User: The target is the antibiotic biosynthesis monooxygenase from a Gemmatimonadaceae bacterium.

Target sequence: MIVVVSRFRVANGMEESVRRAFIERPHRVDRAPGFLGVEALTDREDPTIFYLVTRWTDVESFEEWYGSDEHQRSHALIPDGLKLDAGWTAVRYLLPVDSEGHEEELP

Starting binder: SRSEREREILGTLYFLLENFAGIDPGSPDYEEEKEAYREAVEELLEEIIRSEEGERNPFLAKHARVALRAIEEGPEAARELLRRISQ

Structure prediction before any mutation:
């Protein structure tokens, strides 16, 4: 399993529009091969900071989704006029603490 | 295959390009936004240059420099670069 976290920050007061867009999203990624889940989060102290957390069976599944037409179509849902603070942009590839090939039946 | 840090660097670079590709060049703060994206990619390039990943894979710095050129040219150039990468 791999977790891909995308962090970004809204710069122009449109954070409520972005939050609404995530709530109303068409769930296209939910059908992607290897997709396990998505969660959109805001920072508790600064609601302009967003984390998009996605979970995949493997890196290949995420990268196939990322390069797909379905991912490209999801960009049409970005609110018009959105401005981001470029310096807050980051992508992280994370592993669950038990993902590194331990073949244990029980913890 | 790529290390996990190499994927993070490229993922961050492409996310920056996608965000820049979506801005309106007719907007009154376009030049300020463009400069912010240039600075973010330049910071990433400096990180690449100092990193073990950058020494092991010299194409990381090349990708960052190509992205900088696309930002200089504008959002349409960034969209075109992203299309080529996704093929």
């Amino acid at each position: 399993m791999i977790v891909v976290v995308s962090r970004f920050r809204v710069a122009n007061g449109m954070e409520e529009s972005v939050r609404r867009a995530f709530i109303e999203r068409p769930h296209r990624v939910d059908r992607a091969p290897g997709f396990l889940g998505v969660e959109a989060l805001t920072d508790r102290e600064d609601p302009t900071i967003f984390y998009l957390v996605t979970r995949w069976t493997d890196v290949e599944s995420f990268e196939e989704w990322y390069g797909s037409d379905e991912h490209q179509r999801s960009h049409a849902l970005i609110p018009d006029g959105l401005k981001l603070d470029a310096g807050w942009t980051a992508v992280r590839y994370l592993l669950p603490v038990d993902s590194e090939g331990h073949e244990e039946e029980l913890p | 295959s790529r290390s996990e840090r190499e994927r993070e660097i490229l993922g961050t670079l492409y996310f920056l390009l996608e965000n820049f590709a979506g801005i309106d060049p007719g907007s009154p703060d376009y030049e300020e936004e463009k400069e912010a994206y240039r600075e973010a990619v330049e910071e990433l390039l400096e990180e690449i240059i100092r990193s073990e990943e950058g020494e092991r894979n010299p194409f990381l710095a090349k990708h960052a420099r190509v992205a900088l050129r696309a930002i200089e040219e504008g959002p349409e150039a960034a969209r075109e670069l992203l299309r080529r990468i996704s093929q």

Advisor: Every structure and every effect on binding discussed here is computed, not measured.

User: The first variant changes the binder from E to H at position 4, E to K at position 8 and Y to Q at position 37. On the target, E4 touches Y93, E8 touches R92 and hydrogen-bonds to the Y93 backbone, and Y37 touches A86. What happens?

Advisor: The modelled interface deteriorates sharply, and the binder has no reliable placement. No single replacement can be blamed. The starting design remains the running best.

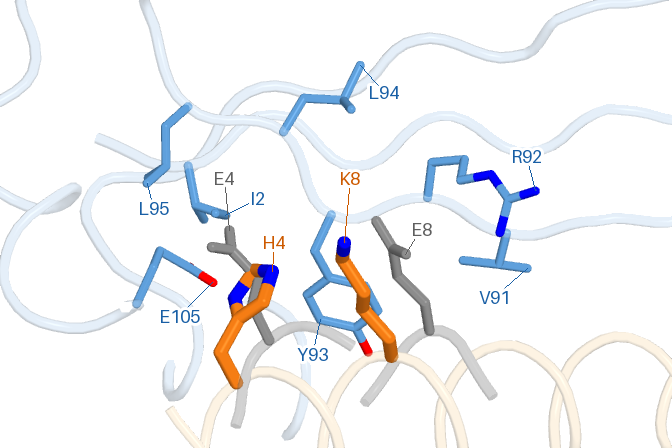
Binder positions 4 (E to H) and 8 (E to K) near target R92 and Y93, with old side chains gray, new ones orange and target residues blue. Throughout, dashed lines are the polar contacts of just the one model drawn; the text counts only contacts that most of the models share.

User: What about E to L at position 4 alone, in the binder's first helix beside target Y93?

Advisor: Predicted binding is much stronger, making this the running best. L4 keeps Y93 and adds target I2, L95 and E104. This largely hydrophobic patch probably suits leucine better than a charged side chain.

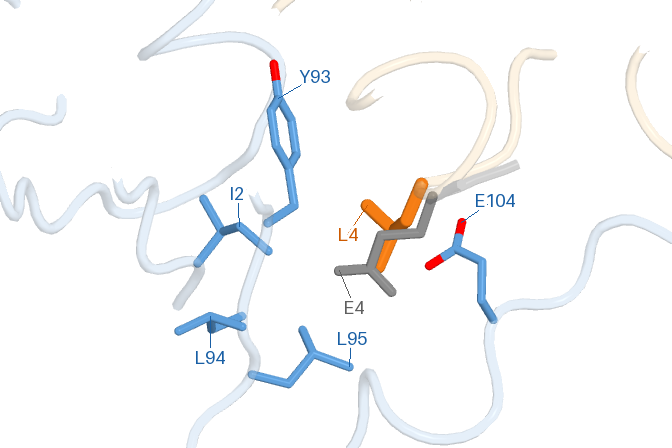
E to L at position 4, with target I2, Y93, L95 and E104.

User: Next come S to I at position 1, E to N at position 6 and E to M at position 33. S1 grazes the target's tail, E6 has no stable contact, and E33 forms a salt bridge with target K83.

Advisor: Together they are predicted to impair binding greatly and are dropped. I1 and N6 make no lasting contact, while M33 touches K83 without pairing charges. The lost bridge may matter, though binder L4 also loses target I2 and L95.

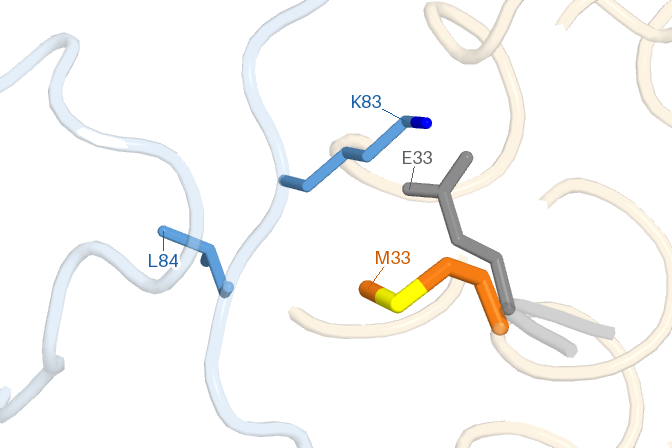
E to M at position 33, with target K83 and L84.

User: And E to K at position 8 by itself? E8 now has a salt bridge to target R92 as well as its hydrogen bond to the Y93 backbone.

Advisor: Predicted binding is far weaker, so E8 stays. K8 still lies against R92 but loses both interactions. Lysine probably repels the arginine, and its side chain cannot accept a hydrogen bond.

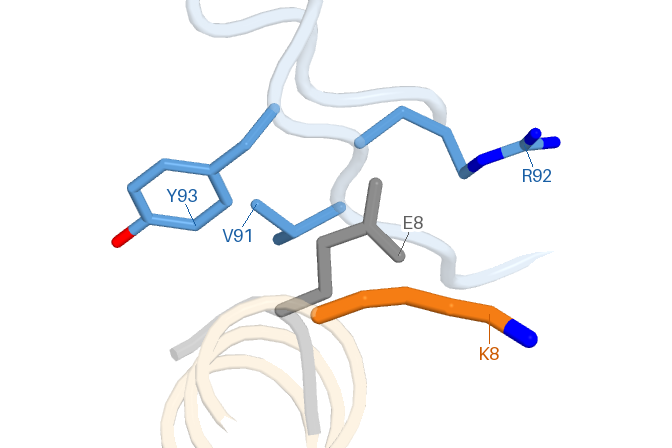
E to K at position 8, with target V91, R92 and Y93.

User: Y37, in the binder's second helix, rests on target A86. How does Y to I at position 37 fare?

Advisor: The modelled interface deteriorates, and tyrosine is kept. I37 also touches A86, so the contacts offer no clear explanation.

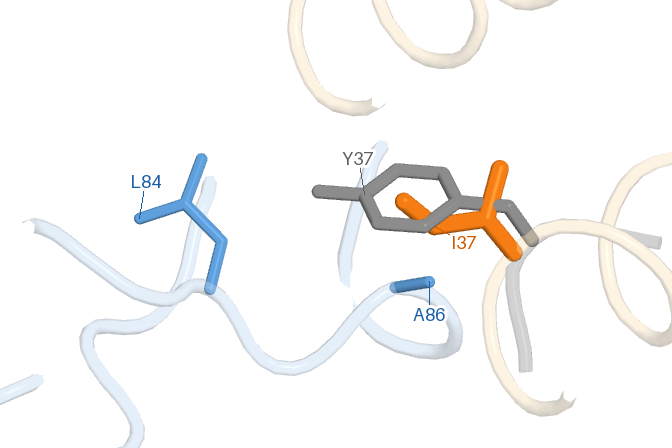
Y to I at position 37, with target L84 and A86.

User: Binder G11, in the first helix, only brushes target V91. What does G to A at position 11 do?

Advisor: It is predicted to improve binding and joins the running best. A11 sits against target V91 and Y93. Its methyl group likely fills a small gap, and alanine also favors a helix more than glycine does.

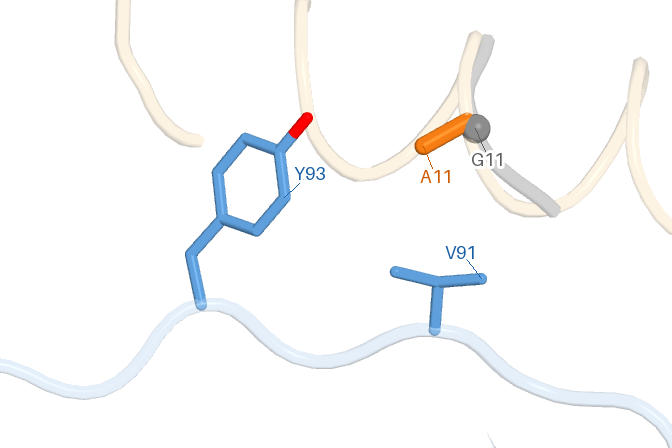
G to A at position 11, with target V91 and Y93.

User: With A11 against those two target residues, what about A to P at position 11?

Advisor: Predicted binding is weaker, so alanine stays. P11 touches the same pair, but binder L4 loses target V59 and binder R7 loses a salt bridge to target E60. Proline lacks a backbone NH and may distort the helix.

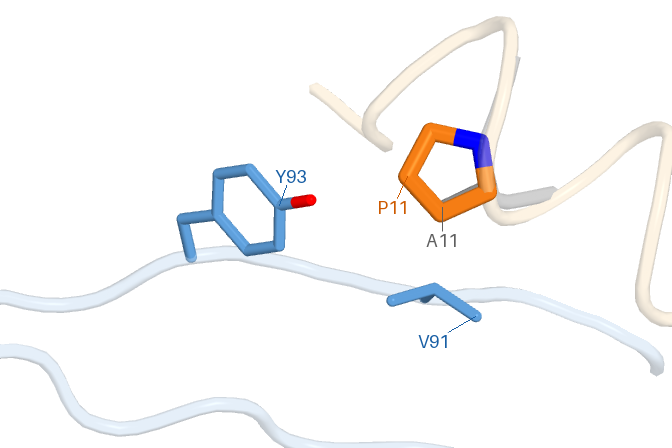
A to P at position 11, with target V91 and Y93.

User: Binder E18 hydrogen-bonds to target Y66 and touches H75. Suppose the replacement is E to M at position 18.

Advisor: The modelled interface is about as good as before, and the running best stands. M18 lies along target H71, Q72 and H75, and this packing may offset the lost hydrogen bond.

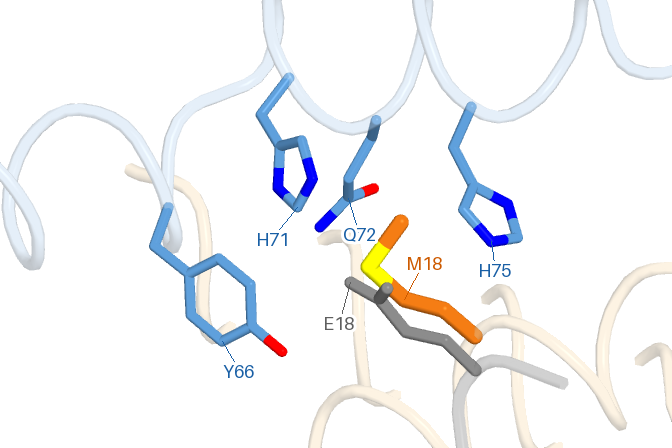
E to M at position 18, with target Y66, H71, Q72 and H75.

User: And G to E at position 22, where the binder's first helix has no stable target contact?

Advisor: Predicted binding hardly changes, so this variant is set aside. E22 reaches target I78, but a carboxylate probably gains little from a hydrophobic neighbor.

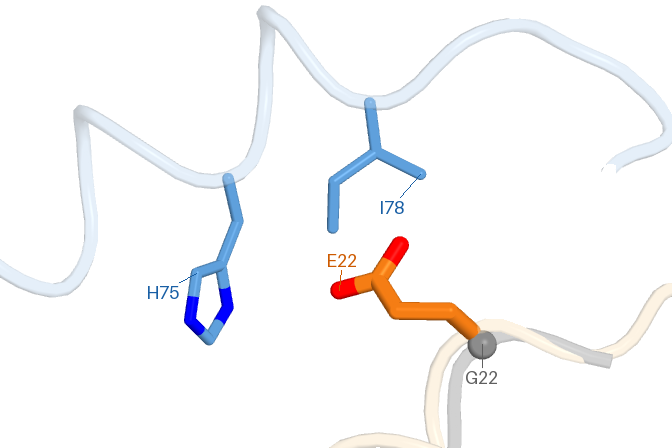
G to E at position 22, with target H75 and I78.

User: Now L to Y at position 4, Y to D at position 14 and D to N at position 29. On the target, L4 touches V59 and L95, Y14 grazes Y66, and D29 has a salt bridge to K83.

Advisor: The modelled interface deteriorates severely, and none is kept. Y4 touches target I2, V59 and Y93 but not L95, and D14 meets Y66. N29 scarcely reaches K83, which also loses its hydrogen bond to binder S27. A loosened hold on that lysine is one possible cause.

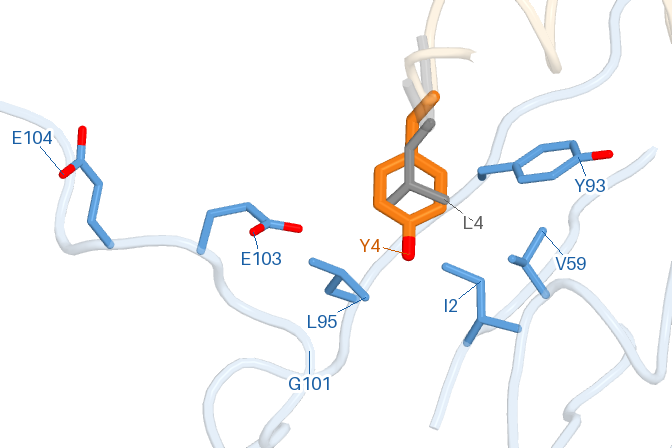
L to Y at position 4, with target I2, V59, Y93 and L95.

User: Another variant has S to K at position 3, R to M at position 7 and S to L at position 86. Binder S3 touches target E105, and binder S86 touches target G67. R7 lies on target V59 and Y93, with salt bridges to E60 and E63.

Advisor: Binding is predicted to be much weaker, leaving the running best as it is. K3 has no stable contact, and binder L86 touches target Y66 and G67. M7 retains the hydrophobic contacts but forfeits the salt bridges, a plausible cost that this combination cannot isolate.

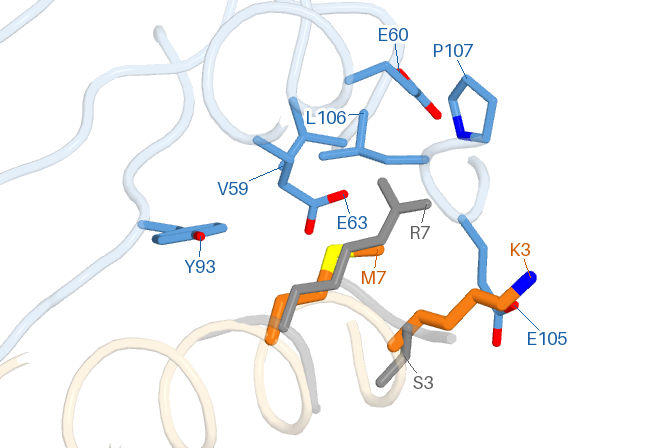
S to K at position 3 and R to M at position 7, with target V59, E60, E63, Y93 and E105.

User: Binder N19 sits against target L84. How about N to R at position 19?

Advisor: This is predicted to impair binding badly, so N19 remains. R19 touches target I78 and L84, while binder S27 loses its hydrogen bond to target K83. A long, charged side chain may fit poorly between these hydrophobic residues.

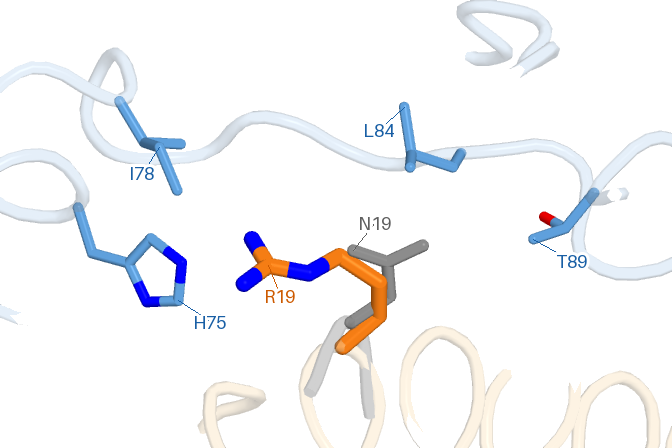
N to R at position 19, with target H75, I78 and L84.

User: Consider R to M at position 2, Y to R at position 14 and G to E at position 22. R2 and G22 have no stable target contacts, and Y14 only skims target Y66.

Advisor: The modelled interface improves, and all three enter the running best. R14 rests on Y66, which now hydrogen-bonds to the binder backbone at A11 and F15. M2 makes no lasting contact and E22 just grazes target H75. Since E22 alone made little difference, position 14 is a likely contributor, though unproven.

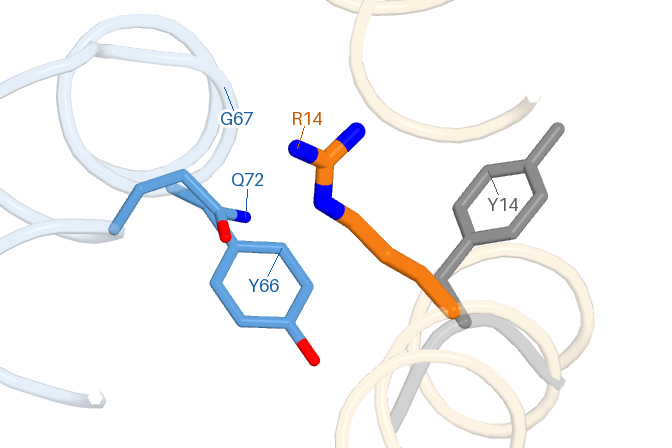
Y to R at position 14, with target Y66, G67 and Q72.

User: What of T to I at position 12, N to L at position 19 and A to I at position 40? T12 hydrogen-bonds to the backbone of target V91, while N19 and A40 touch target L84 and A86, respectively.

Advisor: Predicted binding is far weaker, with no dependable bound arrangement, and the variant is discarded. Isoleucine lacks threonine's hydroxyl and could crowd position 40, but the causes cannot be separated.

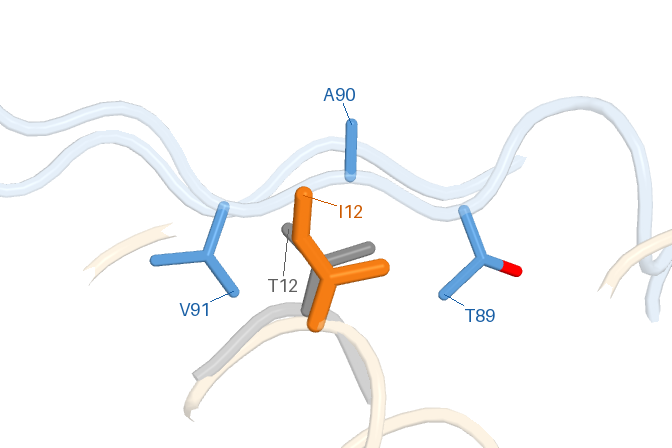
T to I at position 12, laid onto the earlier design's pose, with target T89, A90 and V91.

User: Then E to D at position 8, R to L at position 14 and E to M at position 18. On the target, E8 touches V91, R92 and Y93 with a hydrogen bond to the Y93 backbone, R14 touches Y66, and E18 touches H75 and hydrogen-bonds to Q72.

Advisor: Predicted binding is stronger, giving a new running best. D8 keeps the backbone hydrogen bond and forms a salt bridge with R92. L14 rests on Y66, and M18 on H71, Q72 and H75. The shorter acid and the added hydrophobic packing could both help, though M18 alone was neutral earlier.

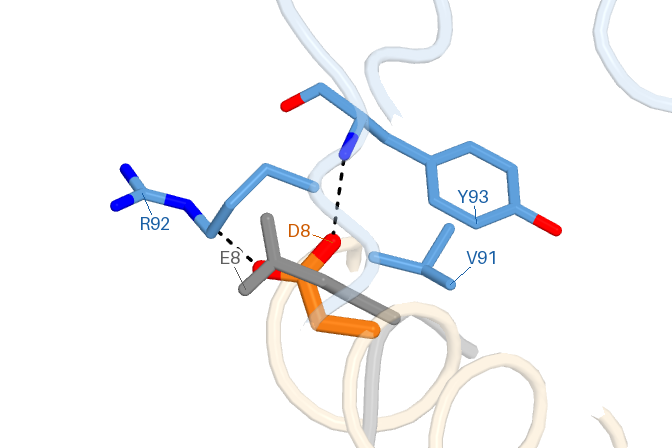
E to D at position 8, with target V91, R92 and Y93.

User: Binder Y37 still touches target A86. What does Y to F at position 37 do?

Advisor: The modelled interface deteriorates greatly, so Y37 stays. F37 keeps A86, but binder A11 loses target Y66 and binder R7 packs less against target E63. Phenylalanine and isoleucine both lack tyrosine's hydroxyl, which suggests it matters, although the running best's contacts do not show why.

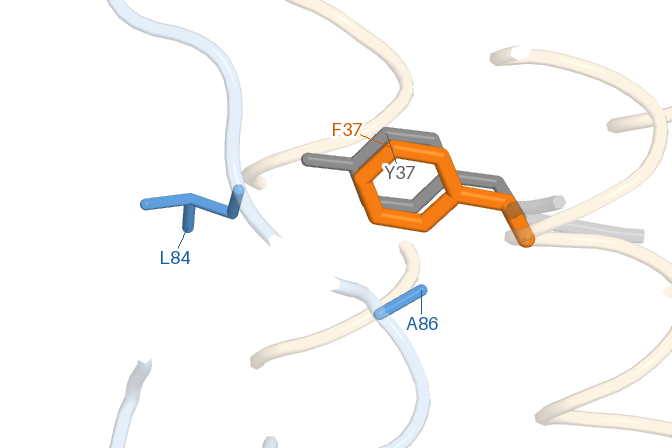
Y to F at position 37, with target L84 and A86.

User: How about L to W at position 16, M to F at position 18 and E to K at position 53? L16 touches target A86 and T89, M18 touches target H71, Q72 and H75, and E53 has no stable contact.

Advisor: The combination is predicted to impair binding heavily and is not kept. W16 hydrogen-bonds to A86 and T89, F18 adds target Y66, and K53 stays clear. Elsewhere, binder S27 loses target K83 and binder L82 loses target Q72. The bulky rings may displace the binder, but neither is tested alone.

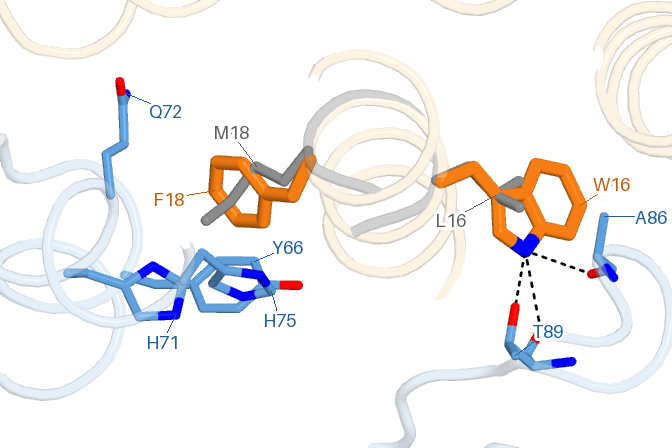
L to W at position 16 and M to F at position 18, with target Y66, H71, Q72, H75, A86 and T89.

User: Which design is best overall, and what does this target want?

Advisor: The best carries M2, L4, D8, A11, L14, M18 and E22. Its modelled interface is confident, and predicted binding is much stronger than at the start.

Final binder: SMSLRERDILATLLFLLMNFAEIDPGSPDYEEEKEAYREAVEELLEEIIRSEEGERNPFLAKHARVALRAIEEGPEAARELLRRISQ

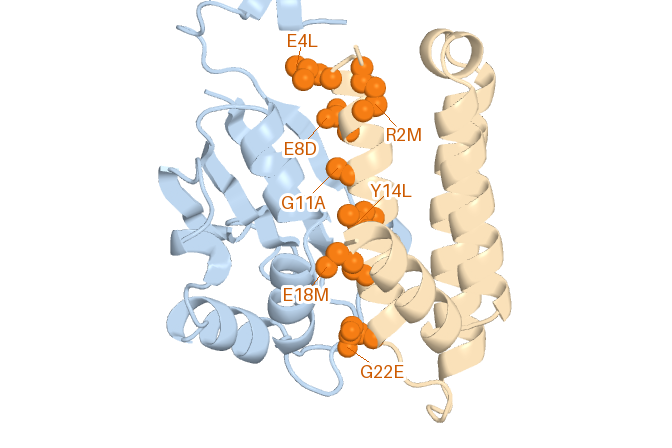
The final complex, with the target pale blue, the binder pale orange and side chains that differ from the start as orange spheres.

The predictions favor a first helix laid along the target strand containing V91 to Y93. Single replacements support leucine at binder position 4, near target Y93 and L95, alanine at 11, against V91, and an acid at 8, beside R92. They argue against lysine at 8, proline at 11, arginine at 19, and isoleucine or phenylalanine in place of Y37.

Other preferences rest on combined replacements or retained contacts, so they are less certain. Binder R7 pairs with target E63, T12 offers a hydroxyl to the V91 backbone, and the aromatic F15 packs among target S6, F8, H75, T89 and V91. Leucines at 14 and 16 cover target Y66 and A86, respectively, while binder S27, D29 and E33 hold target K83. Positions 18 and 22 show some tolerance. The predictions favor filling small hydrophobic gaps without excess bulk while preserving the charge pairs and backbone hydrogen bonds.